Biochemist: A methionine on one of the target's strands lies amid the loops of this site. The target is a DUF1905 domain-containing protein from an unclassified Modestobacter: MTTTSQPVDAAFSCVIAKDGAFPTYLELPGSAEVLGTRRAVRVAGTLDGHPFAATLMPSGRGPHWLPLKKALCAQIGKSEAGAPVQVHLAERAG

The starting binder is a nanobody, numbered sequentially along its chain: DVQLQASGGGSVQAGGSLRLSCVASQNIDIDDAMGWYRQVPGSQRERVALIFLDDLFYAGSVEGRFTISRDNAKNSIYLQMNNLKPEDSAVYYCRADGEGAYWGQGTQVTVSS

Here is the predicted structure of the unmutated complex.
């Protein structure tokens, strides 16, 4: 039995955040309402138009975080706290 | 009705080691975000270590000395604390972030000079 991705069409205007010694991330305001859950969710879409897929991390407060690993930062050409990133989610698991 | 149970604190001299454990109830999906925080009286709790999927994150003050790990079979996370320093003295808490946010009971770590 194959689990199909569900379509999502959600956009978020984010800025790169850094929390002390932890790696950079994007906070997706309103994502829990859009996705219908605060739990981890596998998603696919674009960051500044570049394709990506990742599992969004729960924050415990509703908005999800997208950890920006080195490869993803390189793909979008941004890594500095405060830099703007446009997120579009096209699909989600489940 | 305890959702997260932390244990393993104690007193140790500087340079010593301790291993903290946090057991999550069946209602908590340990594959969500799990972590360790610490607090000294009069301060906010600070993040020490976080585990999410295959990713491990550490505060700079503990990187190289502390290791977070997960045992899914026991629904537990651990914090191995090596080369302890007096500034590591605090109440340590585990936390789970999923559908909601849950804190464990604190466990005291005291490091003597």
């Amino acid at each position: 039995m194959t689990t199909t991705s569900q379509p999502v069409d959600a956009a978020f205007s984010c800025v790169i955040a850094k929390d002390g010694a932890f790696p950079t991330y994007l906070e997706l305001p309103g994502s829990a309402e859009v996705l219908g859950t605060r739990r981890a969710v596998r998603v696919a879409g674009t960051l500044d138009g570049h394709p990506f897929a990742a599992t969004l991390m729960p924050s415990g407060r509703g908005p999800h975080w997208l950890p920006l690993k080195k490869a993803l930062c390189a793909q979008i050409g941004k890594s500095e706290a405060g830099a703007p990133v446009q997120v579009h989610l096209a699909e989600r698991a489940g | 009705d305890v959702q997260l149970q932390a244990s393993g604190g104690g007193s140790v001299q500087a340079g010593g080691s301790l291993r903290l454990s946090c057991v999550a109830s069946q209602n908590i999906d340990i594959d969500d975000a799990m972590g360790w925080y610490r607090q000294v009286p009069g301060s906010q709790r600070e993040r020490v270590a976080l585990i999410f999927l295959d990713d491990l994150f550490y505060a700079g003050s503990v990187e190289g000395r502390f290791t977070i790990s997960r045992d899914n079979a026991k629904n537990s996370i651990y914090l191995q604390m090596n080369n302890l320093k007096p500034e590591d003295s605090a109440v340590y808490y585990c936390r789970a972030d999923g559908e909601g946010a849950y804190w464990g009971q604190g466990t005291q770590v005291t490091v003597s000079s």

Structural biologist: That is the target's Met57, which meets the binder's Ala33, Leu50 and Phe52. All structures and binding effects here are computed, not measured.

Biochemist: Is A59L, in CDR2, worth synthesizing for tighter binding?

Structural biologist: Likely so; predicted binding improves. Ala59 only grazes the target's Ala21 and Phe22, while leucine rests against Ala21, probably filling spare room. The binder's Asp31 also replaces Asp32 in a salt bridge to the target's Arg39. Leu59 is carried forward.

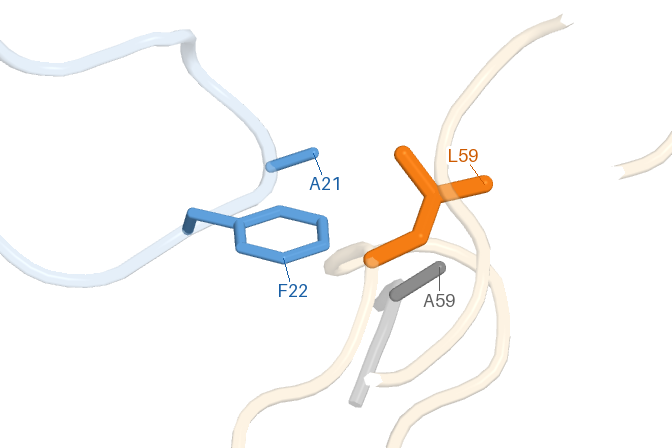
A59L beside the target's Ala21 and Phe22, with the old side chain gray, the new one orange and target residues blue. Throughout, dashed lines are the polar contacts of just the one model drawn; some don't hold up in repeat predictions, and the text doesn't count them.

Biochemist: Should A33T, in CDR1, keep, gain or lose binding?

Structural biologist: It is expected to gain. Threonine preserves alanine's contact with the target's Met57 and adds a hydrogen bond to the backbone of its Pro58, plausibly the benefit. The binder's framework Arg47 also gains a backbone hydrogen bond with the target's Ala21. The best design so far now carries Leu59 and Thr33.

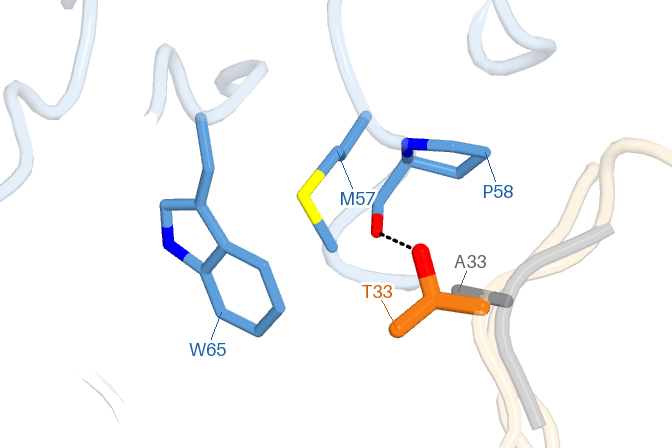
A33T with the target's Met57, Pro58 and Trp65.

Biochemist: Is G98Y, in CDR3, an upgrade?

Structural biologist: No, a large predicted downgrade. Glycine hardly meets the target. Tyrosine reaches the target's Arg39, but the binder's Ala101 loses the target's Gly60, and Arg47's backbone bond goes. The loop may need glycine's smallness or flexibility.

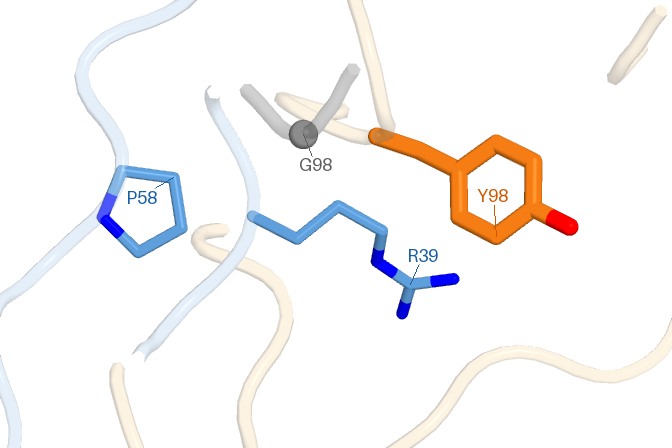
G98Y with the target's Arg39 and Pro58.

Biochemist: How does L59I compare with the best design so far?

Structural biologist: It is predicted to bind worse. Leucine, by now against the target's Gly20, gives way to an isoleucine touching Phe22, and the binder's Arg47 loses its backbone bond. Branching nearer the backbone may fit this loop less well.

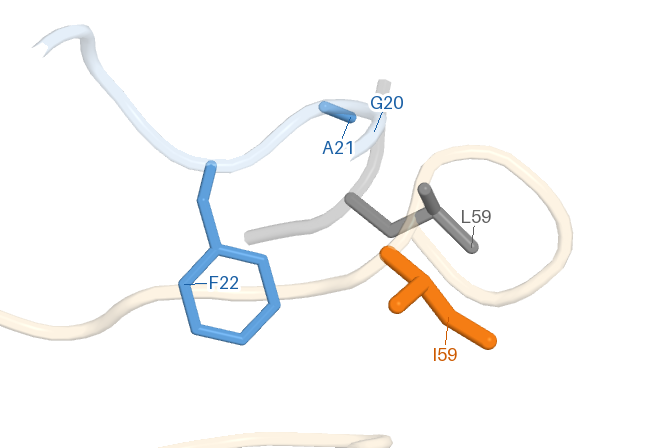
L59I with the target's Gly20, Ala21 and Phe22.

Biochemist: Would D55Y, in CDR2, make the complex more or less stable?

Structural biologist: Much less stable, in the model. Aspartate forms a salt bridge with the target's Lys69. Tyrosine lies against Lys69 and Pro67, but that apparently cannot replace the charge pairing.

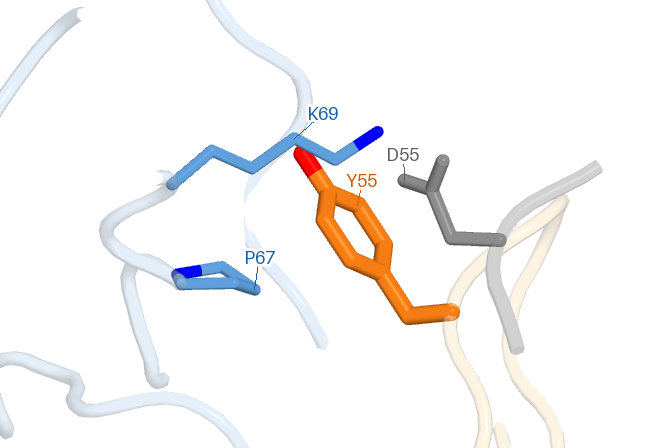
D55Y with the target's Pro67 and Lys69.

Biochemist: Is Y58F, also in CDR2, worth making?

Structural biologist: No, its predicted binding is weaker. Either ring only brushes the target around Ala21, so direct contacts explain little. The cost may be indirect, since the binder's Leu59 leaves the target's Gly20 and Arg47 loses its backbone bond.

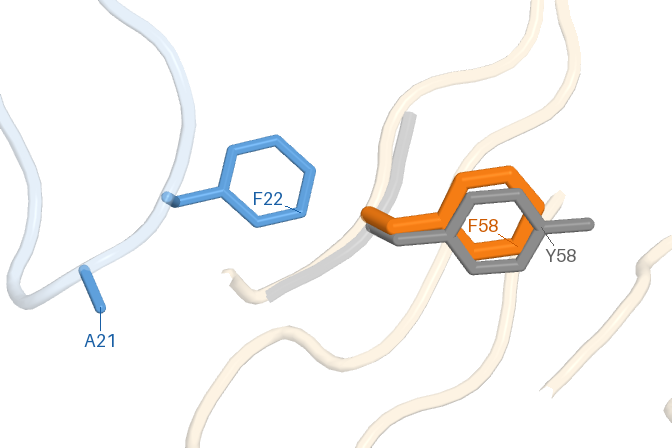
Y58F with the target's Ala21 and Phe22.

Biochemist: What is expected of F57M, next door?

Structural biologist: A large predicted loss of binding. The binder's Phe57 spans the target's Ala21, Phe22, Met57 and Pro67. Methionine trades Ala21 and Pro67 for Pro23, and the binder shifts. A flexible chain seems a poor substitute for a flat ring here.

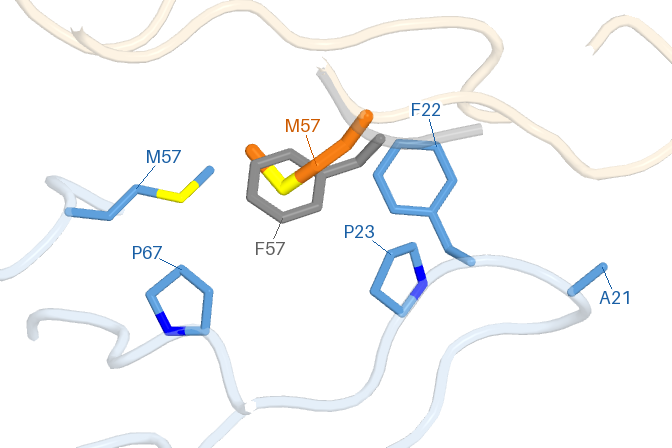
F57M with the target's Ala21, Phe22, Pro23, Met57 and Pro67.

Biochemist: Is E99P, in CDR3, an upgrade?

Structural biologist: No, a severe predicted downgrade. Glutamate lies along the target's Arg39, whereas the proline mutant cannot be placed reliably. Proline removes the charge and constrains the backbone, and either could matter.

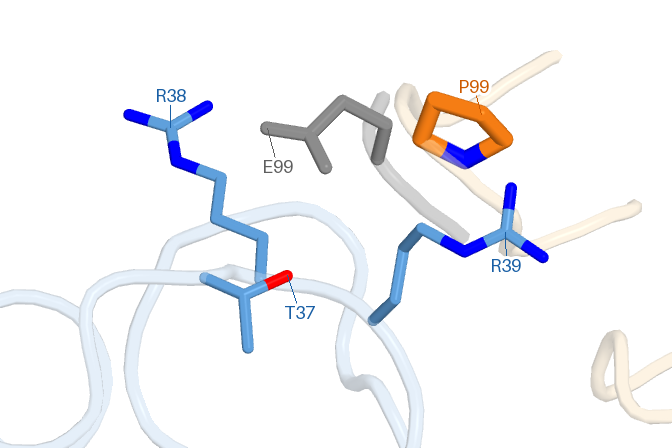
E99P laid onto the earlier design's pose, by the target's Thr37, Arg38 and Arg39.

Biochemist: How does D97E, in the same loop, compare?

Structural biologist: Its computed binding is far worse. Aspartate touches the target's Ser59 and Gly60, and glutamate keeps only Gly60. That small change hardly explains the drop, though a longer acid may be awkward without a positive partner.

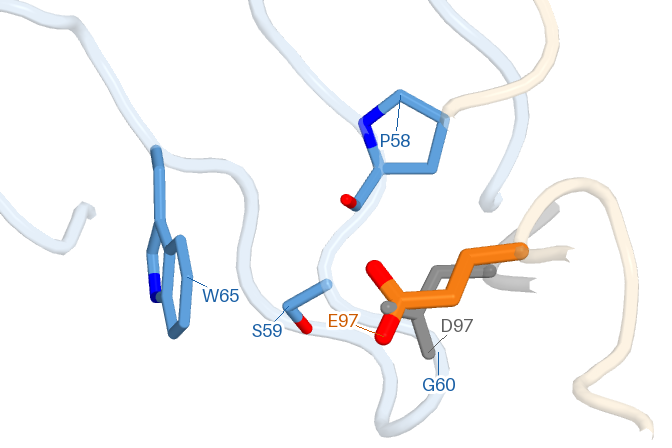
D97E with the target's Pro58, Ser59, Gly60 and Trp65.

Biochemist: And stability with D54E, in CDR2?

Structural biologist: The complex is predicted to be about equally stable. Neither acid makes lasting contact with the target, which probably explains the indifference. Asp54 stays.

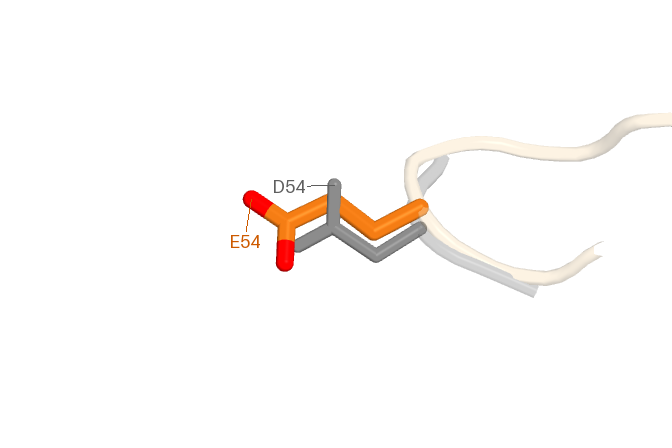
D54E, with no target residue close enough to be drawn.

Biochemist: Is F57L worth synthesizing?

Structural biologist: No, it is predicted to bind far worse. Leucine keeps the target's Phe22 and Pro67 and reaches Pro23 and Lys69, but lets go of Ala21 and Met57 as the binder moves. As with methionine, hydrophobicity alone seems insufficient.

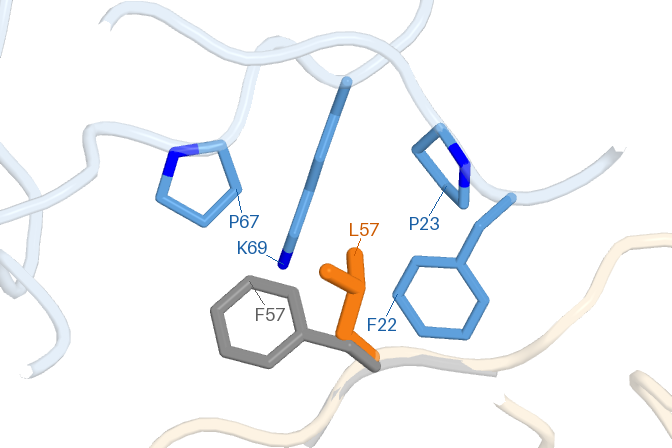
F57L, with the old binder laid onto the new pose, by the target's Phe22, Pro23, Pro67 and Lys69.

Biochemist: Should D31T, in CDR1, keep, gain or lose binding?

Structural biologist: It is expected to lose. Threonine still touches the target's Ala40 but cannot form aspartate's salt bridge to Arg39, so the charge probably counts.

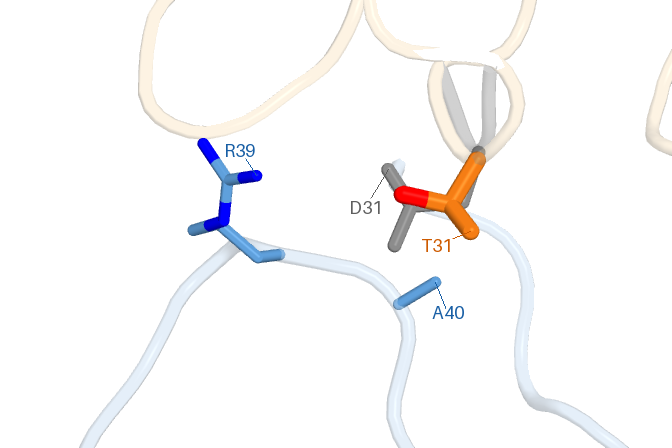
D31T with the target's Arg39 and Ala40.

Biochemist: Is D55S an upgrade?

Structural biologist: No, a steep predicted downgrade, with no dependable binding arrangement. Neutral serine cannot make the salt bridge to the target's Lys69. With small and large replacements both faring badly, the missing charge is the likely cause.

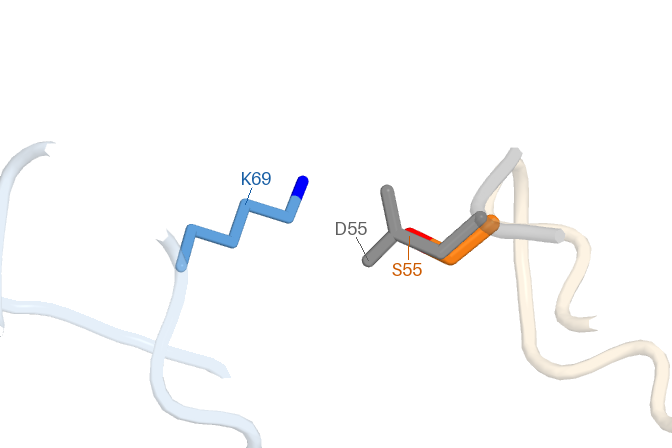
D55S with the target's Lys69.

Biochemist: How does F52V, in CDR2, compare with the best design so far?

Structural biologist: It is modelled as binding far worse. Phenylalanine covers the target's Ala40, Thr55, Met57 and Pro58. Valine retains only Met57 and the binder repositions, suggesting that the ring anchors the interface.

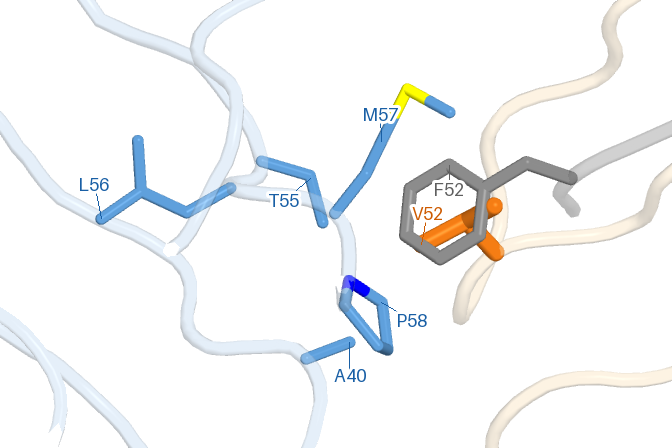
F52V with the target's Ala40, Thr55, Leu56, Met57 and Pro58.

Biochemist: Would the neighboring substitution L53V make the complex more or less stable?

Structural biologist: Much less stable, by prediction. Leucine sits against the target's Thr55, which the shorter valine scarcely reaches. The binder's Asp31 also loses the target's Arg39 and Ala40, so the effect seems to spread.

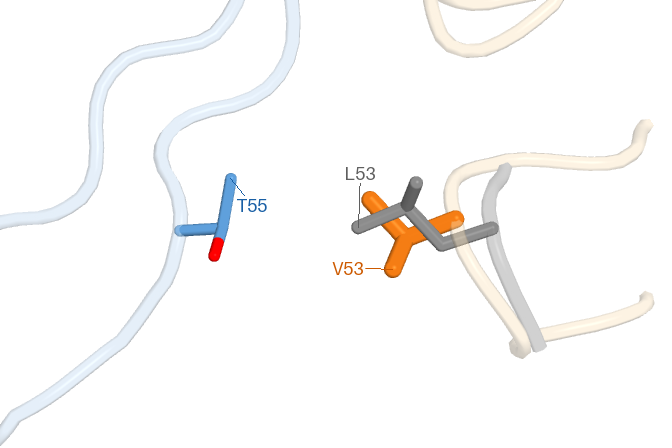
L53V with the target's Thr55.

Biochemist: Is L53W worth making?

Structural biologist: No, it is expected to bind far worse. Tryptophan leaves the target's Thr55 for Met1, the pose changes, and the binder's Thr33 loses its hydrogen bond. Taken with valine, this suggests a spot sized for leucine.

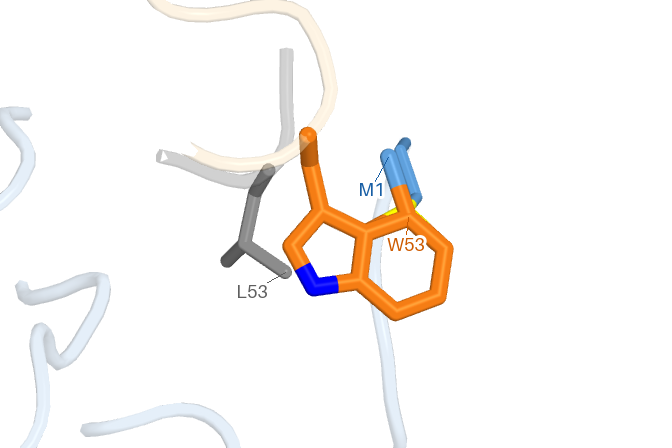
L53W, with the old binder laid onto the new pose, by the target's Met1.

Biochemist: Should D97L keep, gain or lose binding?

Structural biologist: It is predicted to gain. Leucine keeps aspartate's contacts with the target's Ser59 and Gly60 and adds Trp65. Given glutamate's result, this spot seems to prefer a nonpolar side chain to an unpaired acid. Leu97 is carried forward.

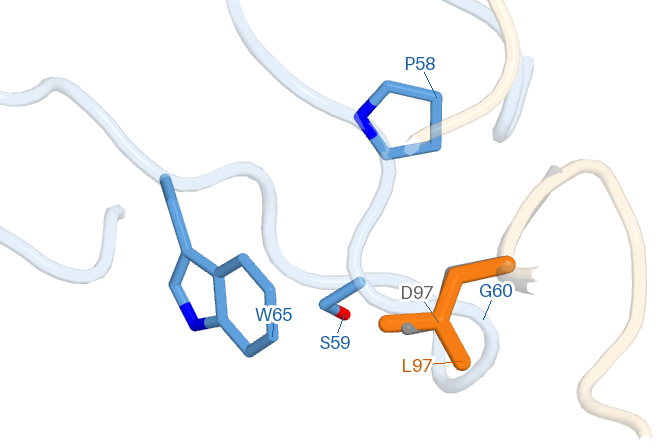
D97L with the target's Pro58, Ser59, Gly60 and Trp65.

Biochemist: Which design comes out best overall?

Structural biologist: The mutant combining A59L, A33T and D97L, which has a confidently modelled interface and is predicted to bind far better than the start: DVQLQASGGGSVQAGGSLRLSCVASQNIDIDDTMGWYRQVPGSQRERVALIFLDDLFYLGSVEGRFTISRDNAKNSIYLQMNNLKPEDSAVYYCRALGEGAYWGQGTQVTVSS

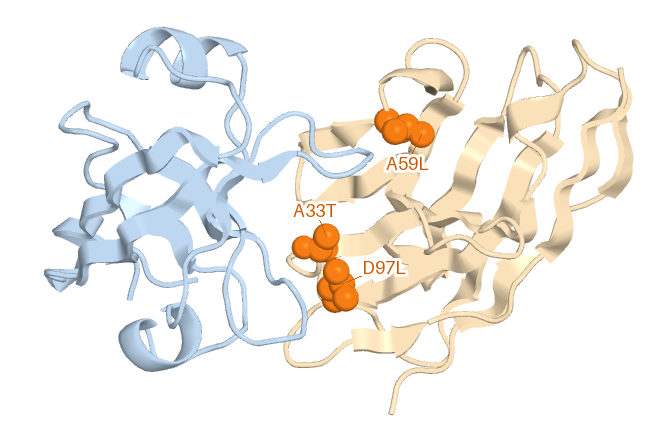
The final complex, with the target pale blue, the binder pale orange and the side chains that differ from the start as orange spheres.

Biochemist: So what does this target want from a binder?

Structural biologist: The predictions favor aromatic rings at binder positions 52 and 57, around the target's Met57, and threonine at 33 to bond with the backbone of its Pro58. They favor leucines at 53, 59 and 97, against the target's Thr55, Gly20 and Trp65 respectively. Acids suit binder positions 31 and 55, where they pair with the target's Arg39 and Lys69.

They also favor keeping the binder's Tyr58, Gly98 and Glu99, while position 54 accepts either acid. The things to avoid are neutralizing the paired acids, trading the rings for aliphatic chains, resizing Leu53, putting isoleucine at 59, and placing a longer acid, a bulky ring or a proline at 97, 98 and 99 respectively.